The target was a bacterial DUF4160 domain-containing protein.

Target sequence: MFRRVYNRDSGKVAENDNFNIYVYRHPLESGQEKWHVHFVRKSDGSDAKISLWDFSLMRPTSFDRDTIKAFIEWTYINRHFLRRKWVQHVLRPFFKSLGKWRKNES

Starting minibinder sequence: SAEESEEEKEEYLALIRELRRLMRAMAAYLARASGKAKSGKAKRLVRQVRRNYRRSKRVLKQLKHEVQIVRRARQ

The predicted pose of the binder on its target:
Amino acid sequence: MFRRVYNRDSGKVAENDNFNIYVYRHPLESGQEKWHVHFVRKSDGSDAKISLWDFSLMRPTSFDRDTIKAFIEWTYINRHFLRRKWVQHVLRPFFKSLGKWRKNES
Amino acid sequence: SAEESEEEKEEYLALIRELRRLMRAMAAYLARASGKAKSGKAKRLVRQVRRNYRRSKRVLKQLKHEVQIVRRARQ
């Protein structure tokens, strides 16, 4: 079971004894793909990247199948909360950055 | 729930409207400034706005897709 939190600096959105869960800020200028969340084991930093679009594992990981299944299920159950945090932590800063060029145009 | 899905859909639609407004402003700037930028600073700004316009198109596609996913969410 994960407890919901929010650290605005790190993008941590949930945690338990063994894992931290993040929405990371990715530079959208690099062709940012689908919305996602990271599950990171505290003991060794092992990482799983789960899509908020289709709830799939987005790249290979060291976690076993049952652990990945649990991550996917938790992500699906909490999808509305996680999507709101993605908007807050990733999209809103991107939108703010899109308008900054106007201040330099006088 | 149906209420949560409708609220999420409305939020995504508001983001789409805001992004389109920003994209129109970027397109208007690019139409005025492309080919007229002479200094390195001015050329860098044009490239930056053009890059951000392209990224905005990808984000817009994703937001539109998310509206469809929310519409199809299980009851």
């Amino acid at each position: 079971m994960f407890r919901r939190v929010y650290n605005r600096d790190s993008g941590k959105v949930a945690e338990n004894d063994n894992f931290n869960i993040y929405v990371y800020r990715h530079p959208l200028e690099s062709g940012q793909e689908k919305w996602h969340v990271h599950f990171v084991r505290k003991s060794d930093g092992s990482d799983a990247k789960i899509s908020l679009w289709d709830f799939s594992l987005m790249r290979p990981t060291s976690f076993d199948r049952d652990t990945i299944k649990a991550f996917i299920e938790w992500t699906y159950i909490n999808r509305h909360f996680l999507r709101r945090k993605w908007v807050q932590h990733v999209l809103r800063p991107f939108f703010k950055s899109l308008g900054k060029w106007r201040k330099n145009e006088s | 729930s149906a209420e949560e899905s409708e609220e999420e859909k409305e939020e995504y639609l508001a983001l789409i409207r805001e992004l389109r407004r920003l994209m129109r402003a970027m397109a208007a700037y690019l139409a005025r400034a492309s080919g007229k930028a002479k200094s390195g600073k001015a050329k860098r700004l044009v490239r930056q706005v053009r890059r951000n316009y392209r990224r905005s198109k990808r984000v817009l596609k994703q937001l539109k897709h998310e509206v469809q996913i929310v519409r199809r969410a299980r009851q």

All structures and effects on binding described here were computed, not measured.

The first design carried V59->I, in the binder's second helix, where valine rested against target F94. Predicted binding was essentially unchanged, and the starting sequence remained the parent. Isoleucine kept F94 and reached target L28, but binder Q62 and I69 lost contact with target W35 and W53, respectively, perhaps cancelling the gain.

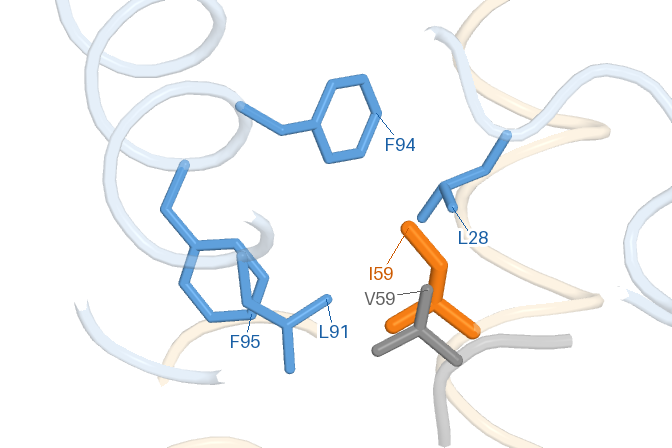
V59->I beside target L28, L91, F94 and F95, with the old side chain in gray, the new one in orange and target residues in blue. In every panel, a dashed line is a polar contact in that particular model; a bond that most other predictions lack is treated as absent in the text.

V59->I was next paired with L15->M in the first helix, where leucine lay against target V87 and F95. This design was far less likely to bind, by the model, and could not be placed reliably on the target. Since V59->I alone had been tolerated, the flexible methionine, or the combination, was the likely cause.

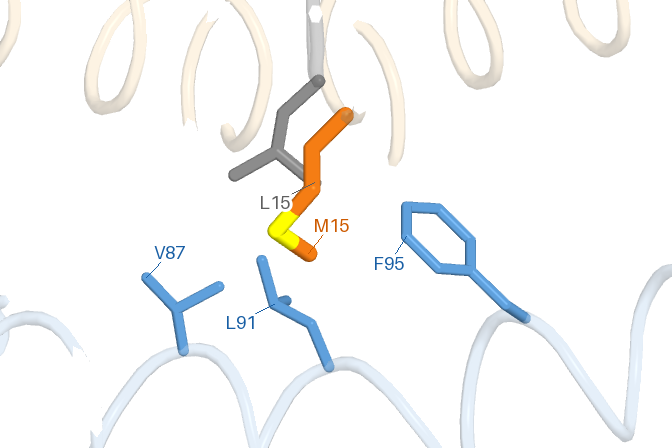
L15->M with target V87, L91 and F95.

N52->I replaced a second-helix asparagine that touched target L98. The mutation was predicted to impair binding severely. No dependable binding mode emerged to explain why, but a nonpolar neighbor evidently did not guarantee that a branched hydrocarbon would fit.

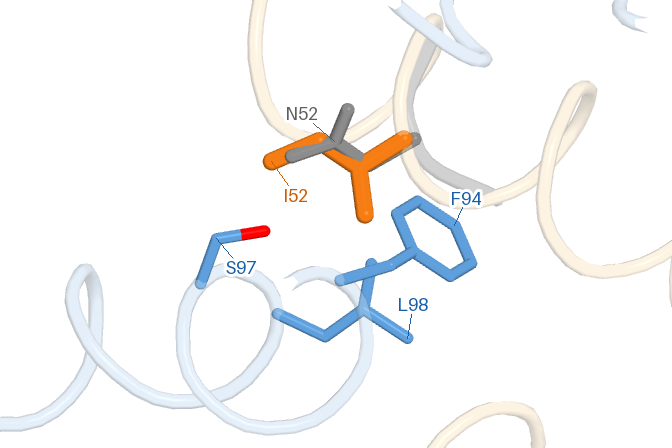
N52->I overlaid on the parent's pose, near target F94, S97 and L98.

E66->R and I69->L altered the far end of the second helix. The glutamate had contacted target W35 and formed a salt bridge with target R83, while the isoleucine met target W53. A much weaker binder was expected. Arginine reached W53 but put a positive charge beside R83, and leucine found no stable partner. Repulsion and lost packing could both have contributed.

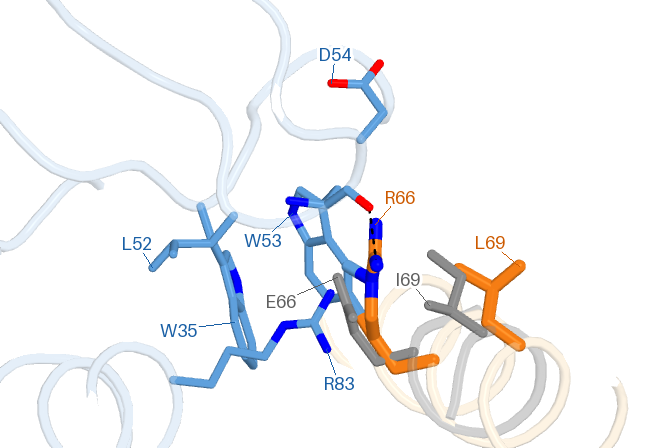
E66->R and I69->L among target W35, L52, W53, D54 and R83.

Y29->F removed the hydroxyl from a first-helix ring lying against target W101 and E105. The design was more likely to bind, by the model, and became the parent. Phenylalanine kept both contacts, and binder E66 gained a distant hydrogen bond to target W53. The ring apparently sufficed for packing, though the local contacts did not explain the gain.

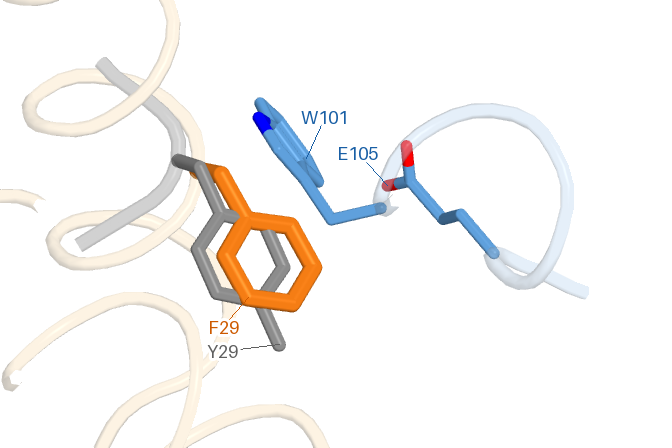
Y29->F beside target W101 and E105.

S56->T and V59->T were then introduced together in the second helix. The serine only grazed target F94 and L98, and the valine sat against F94. Predicted binding was greatly impaired, with no reliable placement of the binder. An extra methyl at 56 or a hydroxyl at 59 might each have disturbed this nonpolar surface.

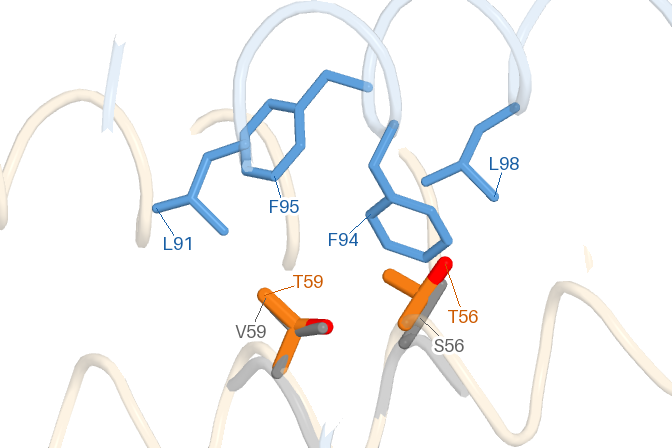
S56->T and V59->T overlaid on the parent's pose, with target L91, F94, F95 and L98.

Another design combined A25->V with the reversion F29->Y in the first helix. Alanine had brushed target W101 and R102, and phenylalanine had met target W101 and E105. This was expected to be a far weaker binder. The binder shifted, bringing its Y29 against target L98 and W101 while its V25 skimmed target L98 and R102. Binder E11 gained a salt bridge to target R84, but contacts with target H80, F94 and W53 were lost. Valine's bulk may have compounded the loss of the favored phenylalanine.

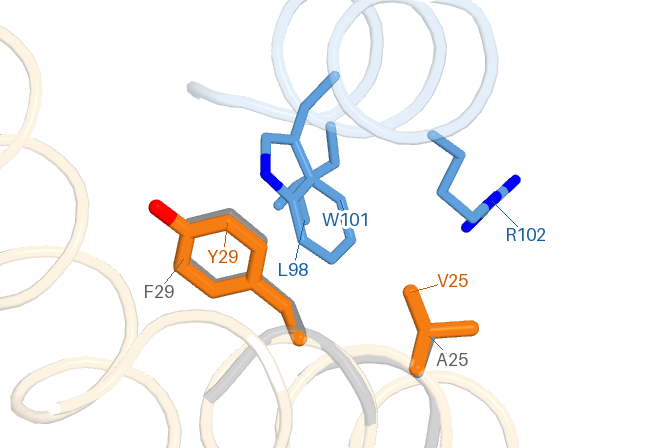
A25->V and F29->Y near target L98, W101 and R102, with the parent overlaid on the new pose.

V59->I, replacing the valine on target F94, was repeated in the parent carrying F29. This time it was predicted to impair binding sharply. Isoleucine again touched target L28 and F94, while binder E8 exchanged packing on target H80 for a salt bridge to target R83. These changes offered no clear explanation, but tolerance in one background had not carried over to another.

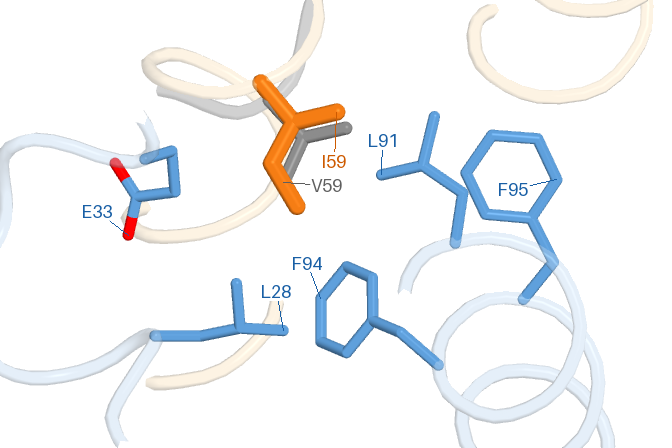
V59->I with target L28, E33, L91, F94 and F95.

E4->D shortened an acidic side chain near the binder's N-terminus that leaned on target H80. The design was about as likely to bind as the parent, by the model, and was not retained. Aspartate made no lasting contact, suggesting that this peripheral interaction mattered little.

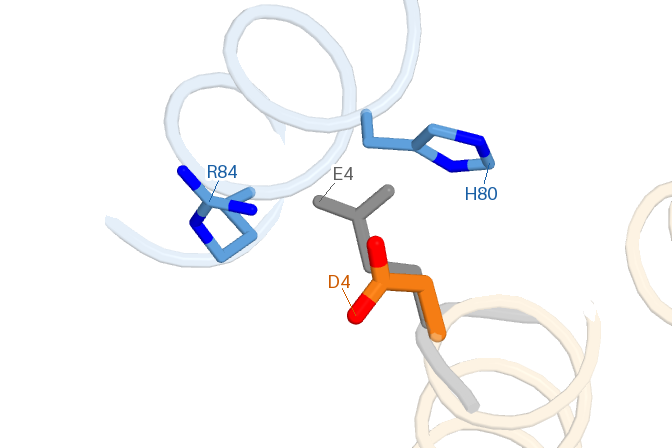
E4->D near target H80 and R84.

L22->M changed a first-helix leucine against target F95 and L98, and R58->K changed a second-helix arginine against target G31. Together they were expected to give a much weaker binder. Methionine kept both partners, lysine moved to target E33, and binder E66 lost its hydrogen bond to target W53. Even conservative exchanges could evidently upset the fit, although their separate effects were unknown.

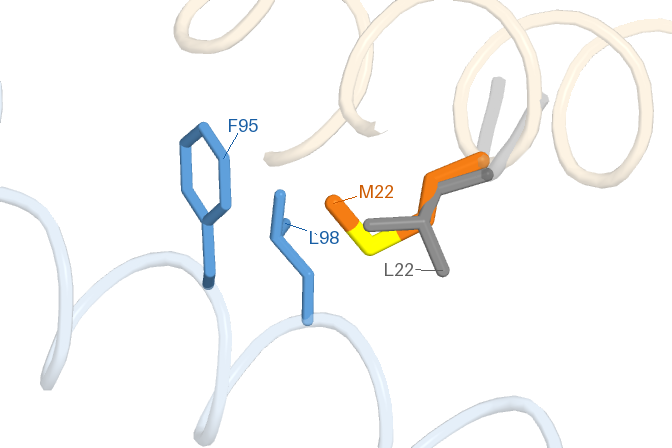
L22->M beside target F95 and L98.

E8->V replaced a first-helix glutamate that both packed against and hydrogen-bonded to target H80. The model made binding far less likely. Valine still touched the histidine but could not form the hydrogen bond. Losing that bond, along with a negative charge near target R83 and R84, was the probable cost.

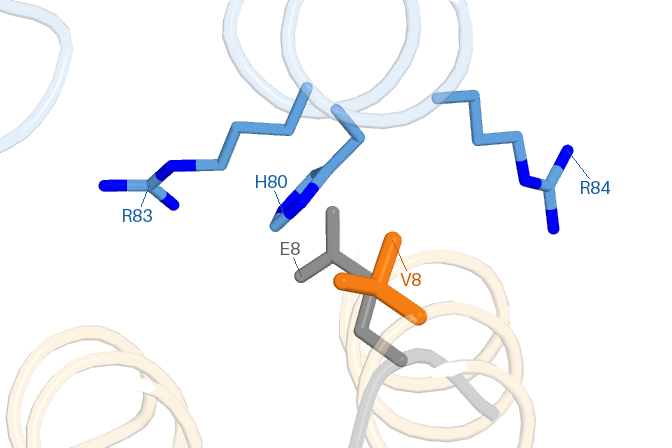
E8->V with target H80, R83 and R84.

L45->F enlarged a second-helix residue resting on target W101. The mutation was predicted to impair binding markedly. Phenylalanine touched target S97, L98 and W101, but with the binder in a different pose, suggesting that the ring did not fit the original arrangement.

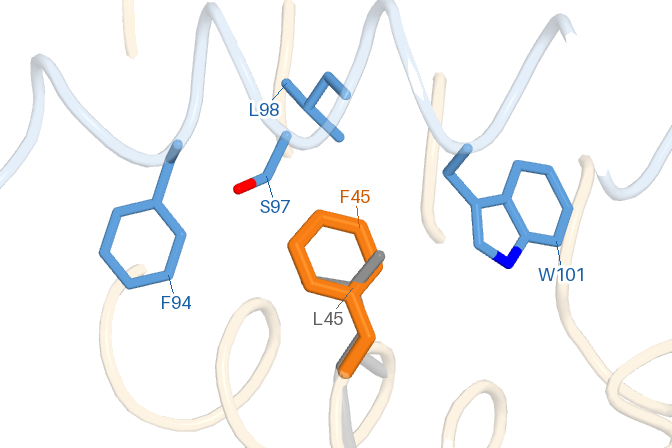
L45->F near target F94, S97, L98 and W101, with the parent overlaid on the new pose.

R32->A and E66->D changed charged residues at opposite ends of the interface. Binder R32 had formed a salt bridge with target E105, while binder E66 engaged target W35, W53 and R83. The expected result was a far weaker binder. In a shifted pose, alanine only brushed target R102, and aspartate formed salt bridges with target R79 and R83 and a hydrogen bond with target H80. Binder Y12 left target W35 for H80, and binder E8 lost its hydrogen bond. The new polar contacts apparently could not replace those surrendered.

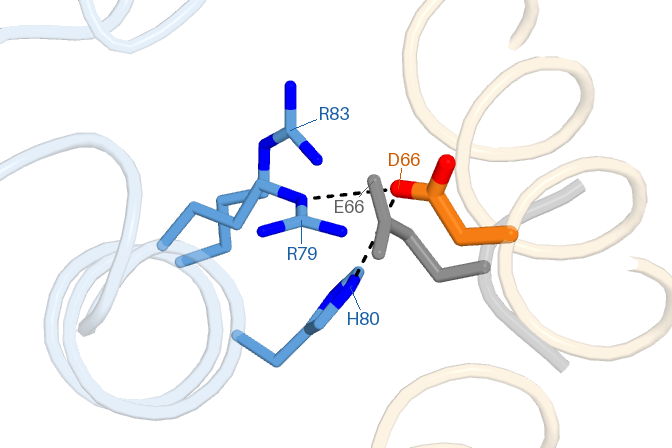
E66->D near target R79, H80 and R83, with the parent overlaid on the new pose.

R55->I replaced a long second-helix side chain lying along target F94. By the model, this design was much less likely to bind. The binder adopted another pose, with isoleucine against target W86. The short, branched residue may have lacked the reach that let arginine cover F94.

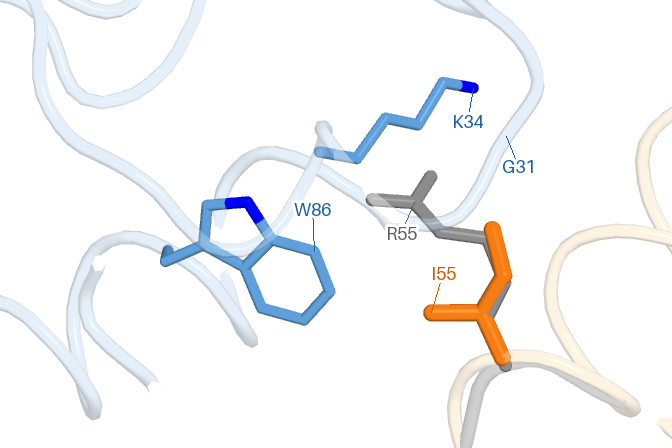
R55->I near target G31, K34 and W86, with the parent overlaid on the new pose.

S1->N and A25->S altered two lightly engaged binder residues: the terminal serine near target H80 and the alanine near target W101 and R102. The pair was predicted to impair binding greatly. Asparagine had no steady partner, and the new serine kept alanine's glancing contacts. The contacts did not account for the loss, though serine's lower helix propensity might have contributed.

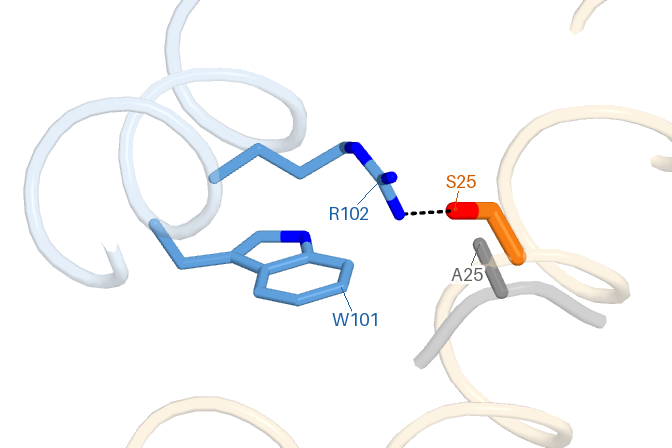
A25->S beside target W101 and R102.

Q62->E and E66->M changed neighboring turns of the second helix. The glutamine had touched target W53 and hydrogen-bonded to the backbone of target E33, while the glutamate engaged target W35, W53 and R83. This design was expected to be a stronger binder and became the parent. Binder E62 kept the backbone bond, adding a salt bridge to target R25 and a hydrogen bond to W35. Methionine lay against W35, W53 and R83, and binder E8 now formed a salt bridge with R83, although binder L22 lost target F95. The pair plausibly placed charge where it had good partners and a nonpolar chain against the tryptophans, but neither mutation was tested alone.

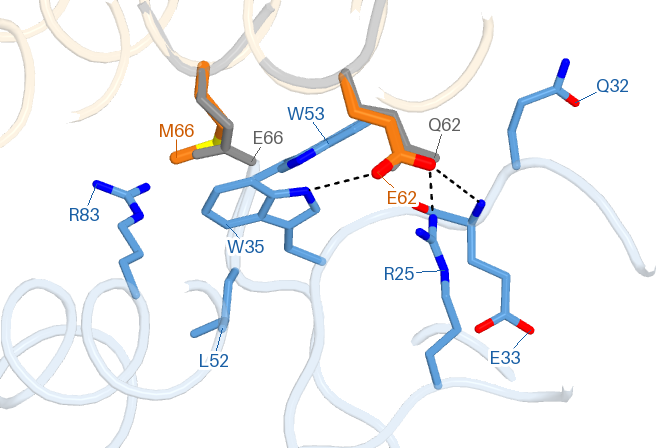
Q62->E and E66->M among target R25, Q32, E33, W35, L52, W53 and R83.

Y12->R replaced the first-helix ring that rested on target W35. A large impairment of binding was predicted. The pose changed, and arginine lay against target H80 instead. Lost aromatic packing and a positive charge facing an arginine-rich surface were both plausible causes.

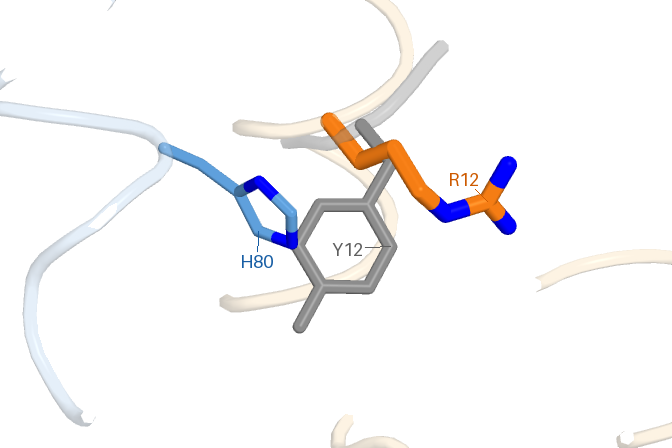
Y12->R near target H80, with the parent overlaid on the new pose.

S56->A removed the hydroxyl from the binder serine at the edge of target F94 and L98. The design was far less likely to bind, by the model, and had no trustworthy pose. Serine's slight contacts did not explain this sensitivity, although the earlier design with threonine here had also fared poorly.

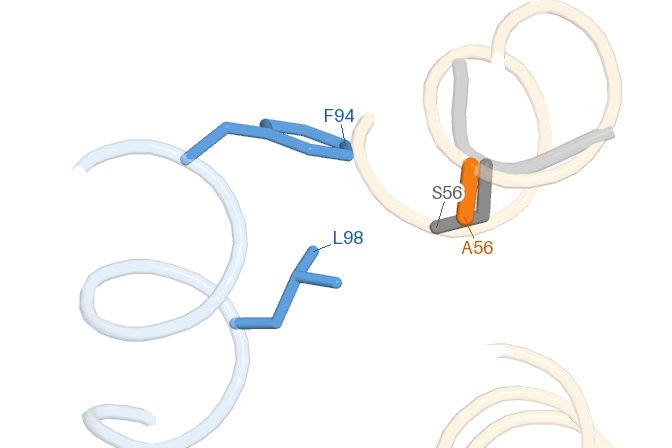
S56->A overlaid on the parent's pose, beside target F94 and L98.

The best design overall carried Y29->F, Q62->E and E66->M. It was expected to be a much stronger binder than the starting sequence, and its interface was modelled with confidence.

Final sequence: SAEESEEEKEEYLALIRELRRLMRAMAAFLARASGKAKSGKAKRLVRQVRRNYRRSKRVLKELKHMVQIVRRARQ

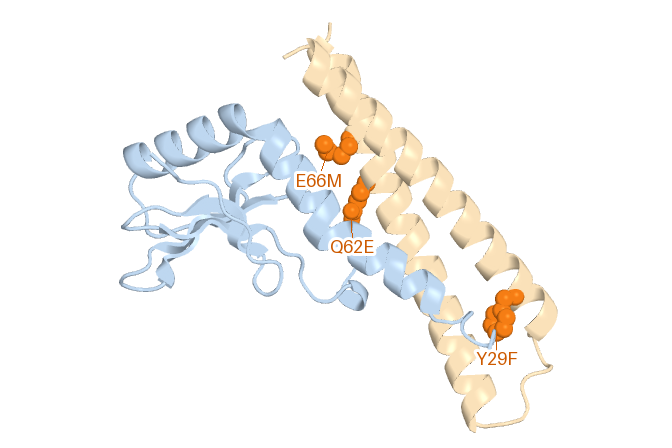
The final complex, with the target in pale blue, the binder in pale orange and the side chains that differ from the start as orange spheres.

The predictions favored closely fitted packing along the target's nonpolar helical face. Binder L15, L19, L22 and M26 covered target V87, F95, L98 and W101, with binder F29, L45 and V49 also meeting W101. Binder N52, R55 and V59 lay along target L98 and F94. Phenylalanine was preferred to tyrosine at 29, but added bulk at 45 or 59 brought no benefit. Polar N52, the long R55 and the small S56 were best left intact, and neither design that changed A25 fared well.

Around target W35 and W53, the predictions favored an aromatic ring at binder position 12 and glutamate at 62 paired with methionine at 66, supported by binder L63, H65 and I69. Acidic residues suited positions with definite partners: binder E8 with target H80 and R83, and binder E62 with target R25 and W35. The changes to avoid were new positive charge near this basic patch, removal of the glutamate at 8, and substitutions that gained contacts while displacing the binder from its pose.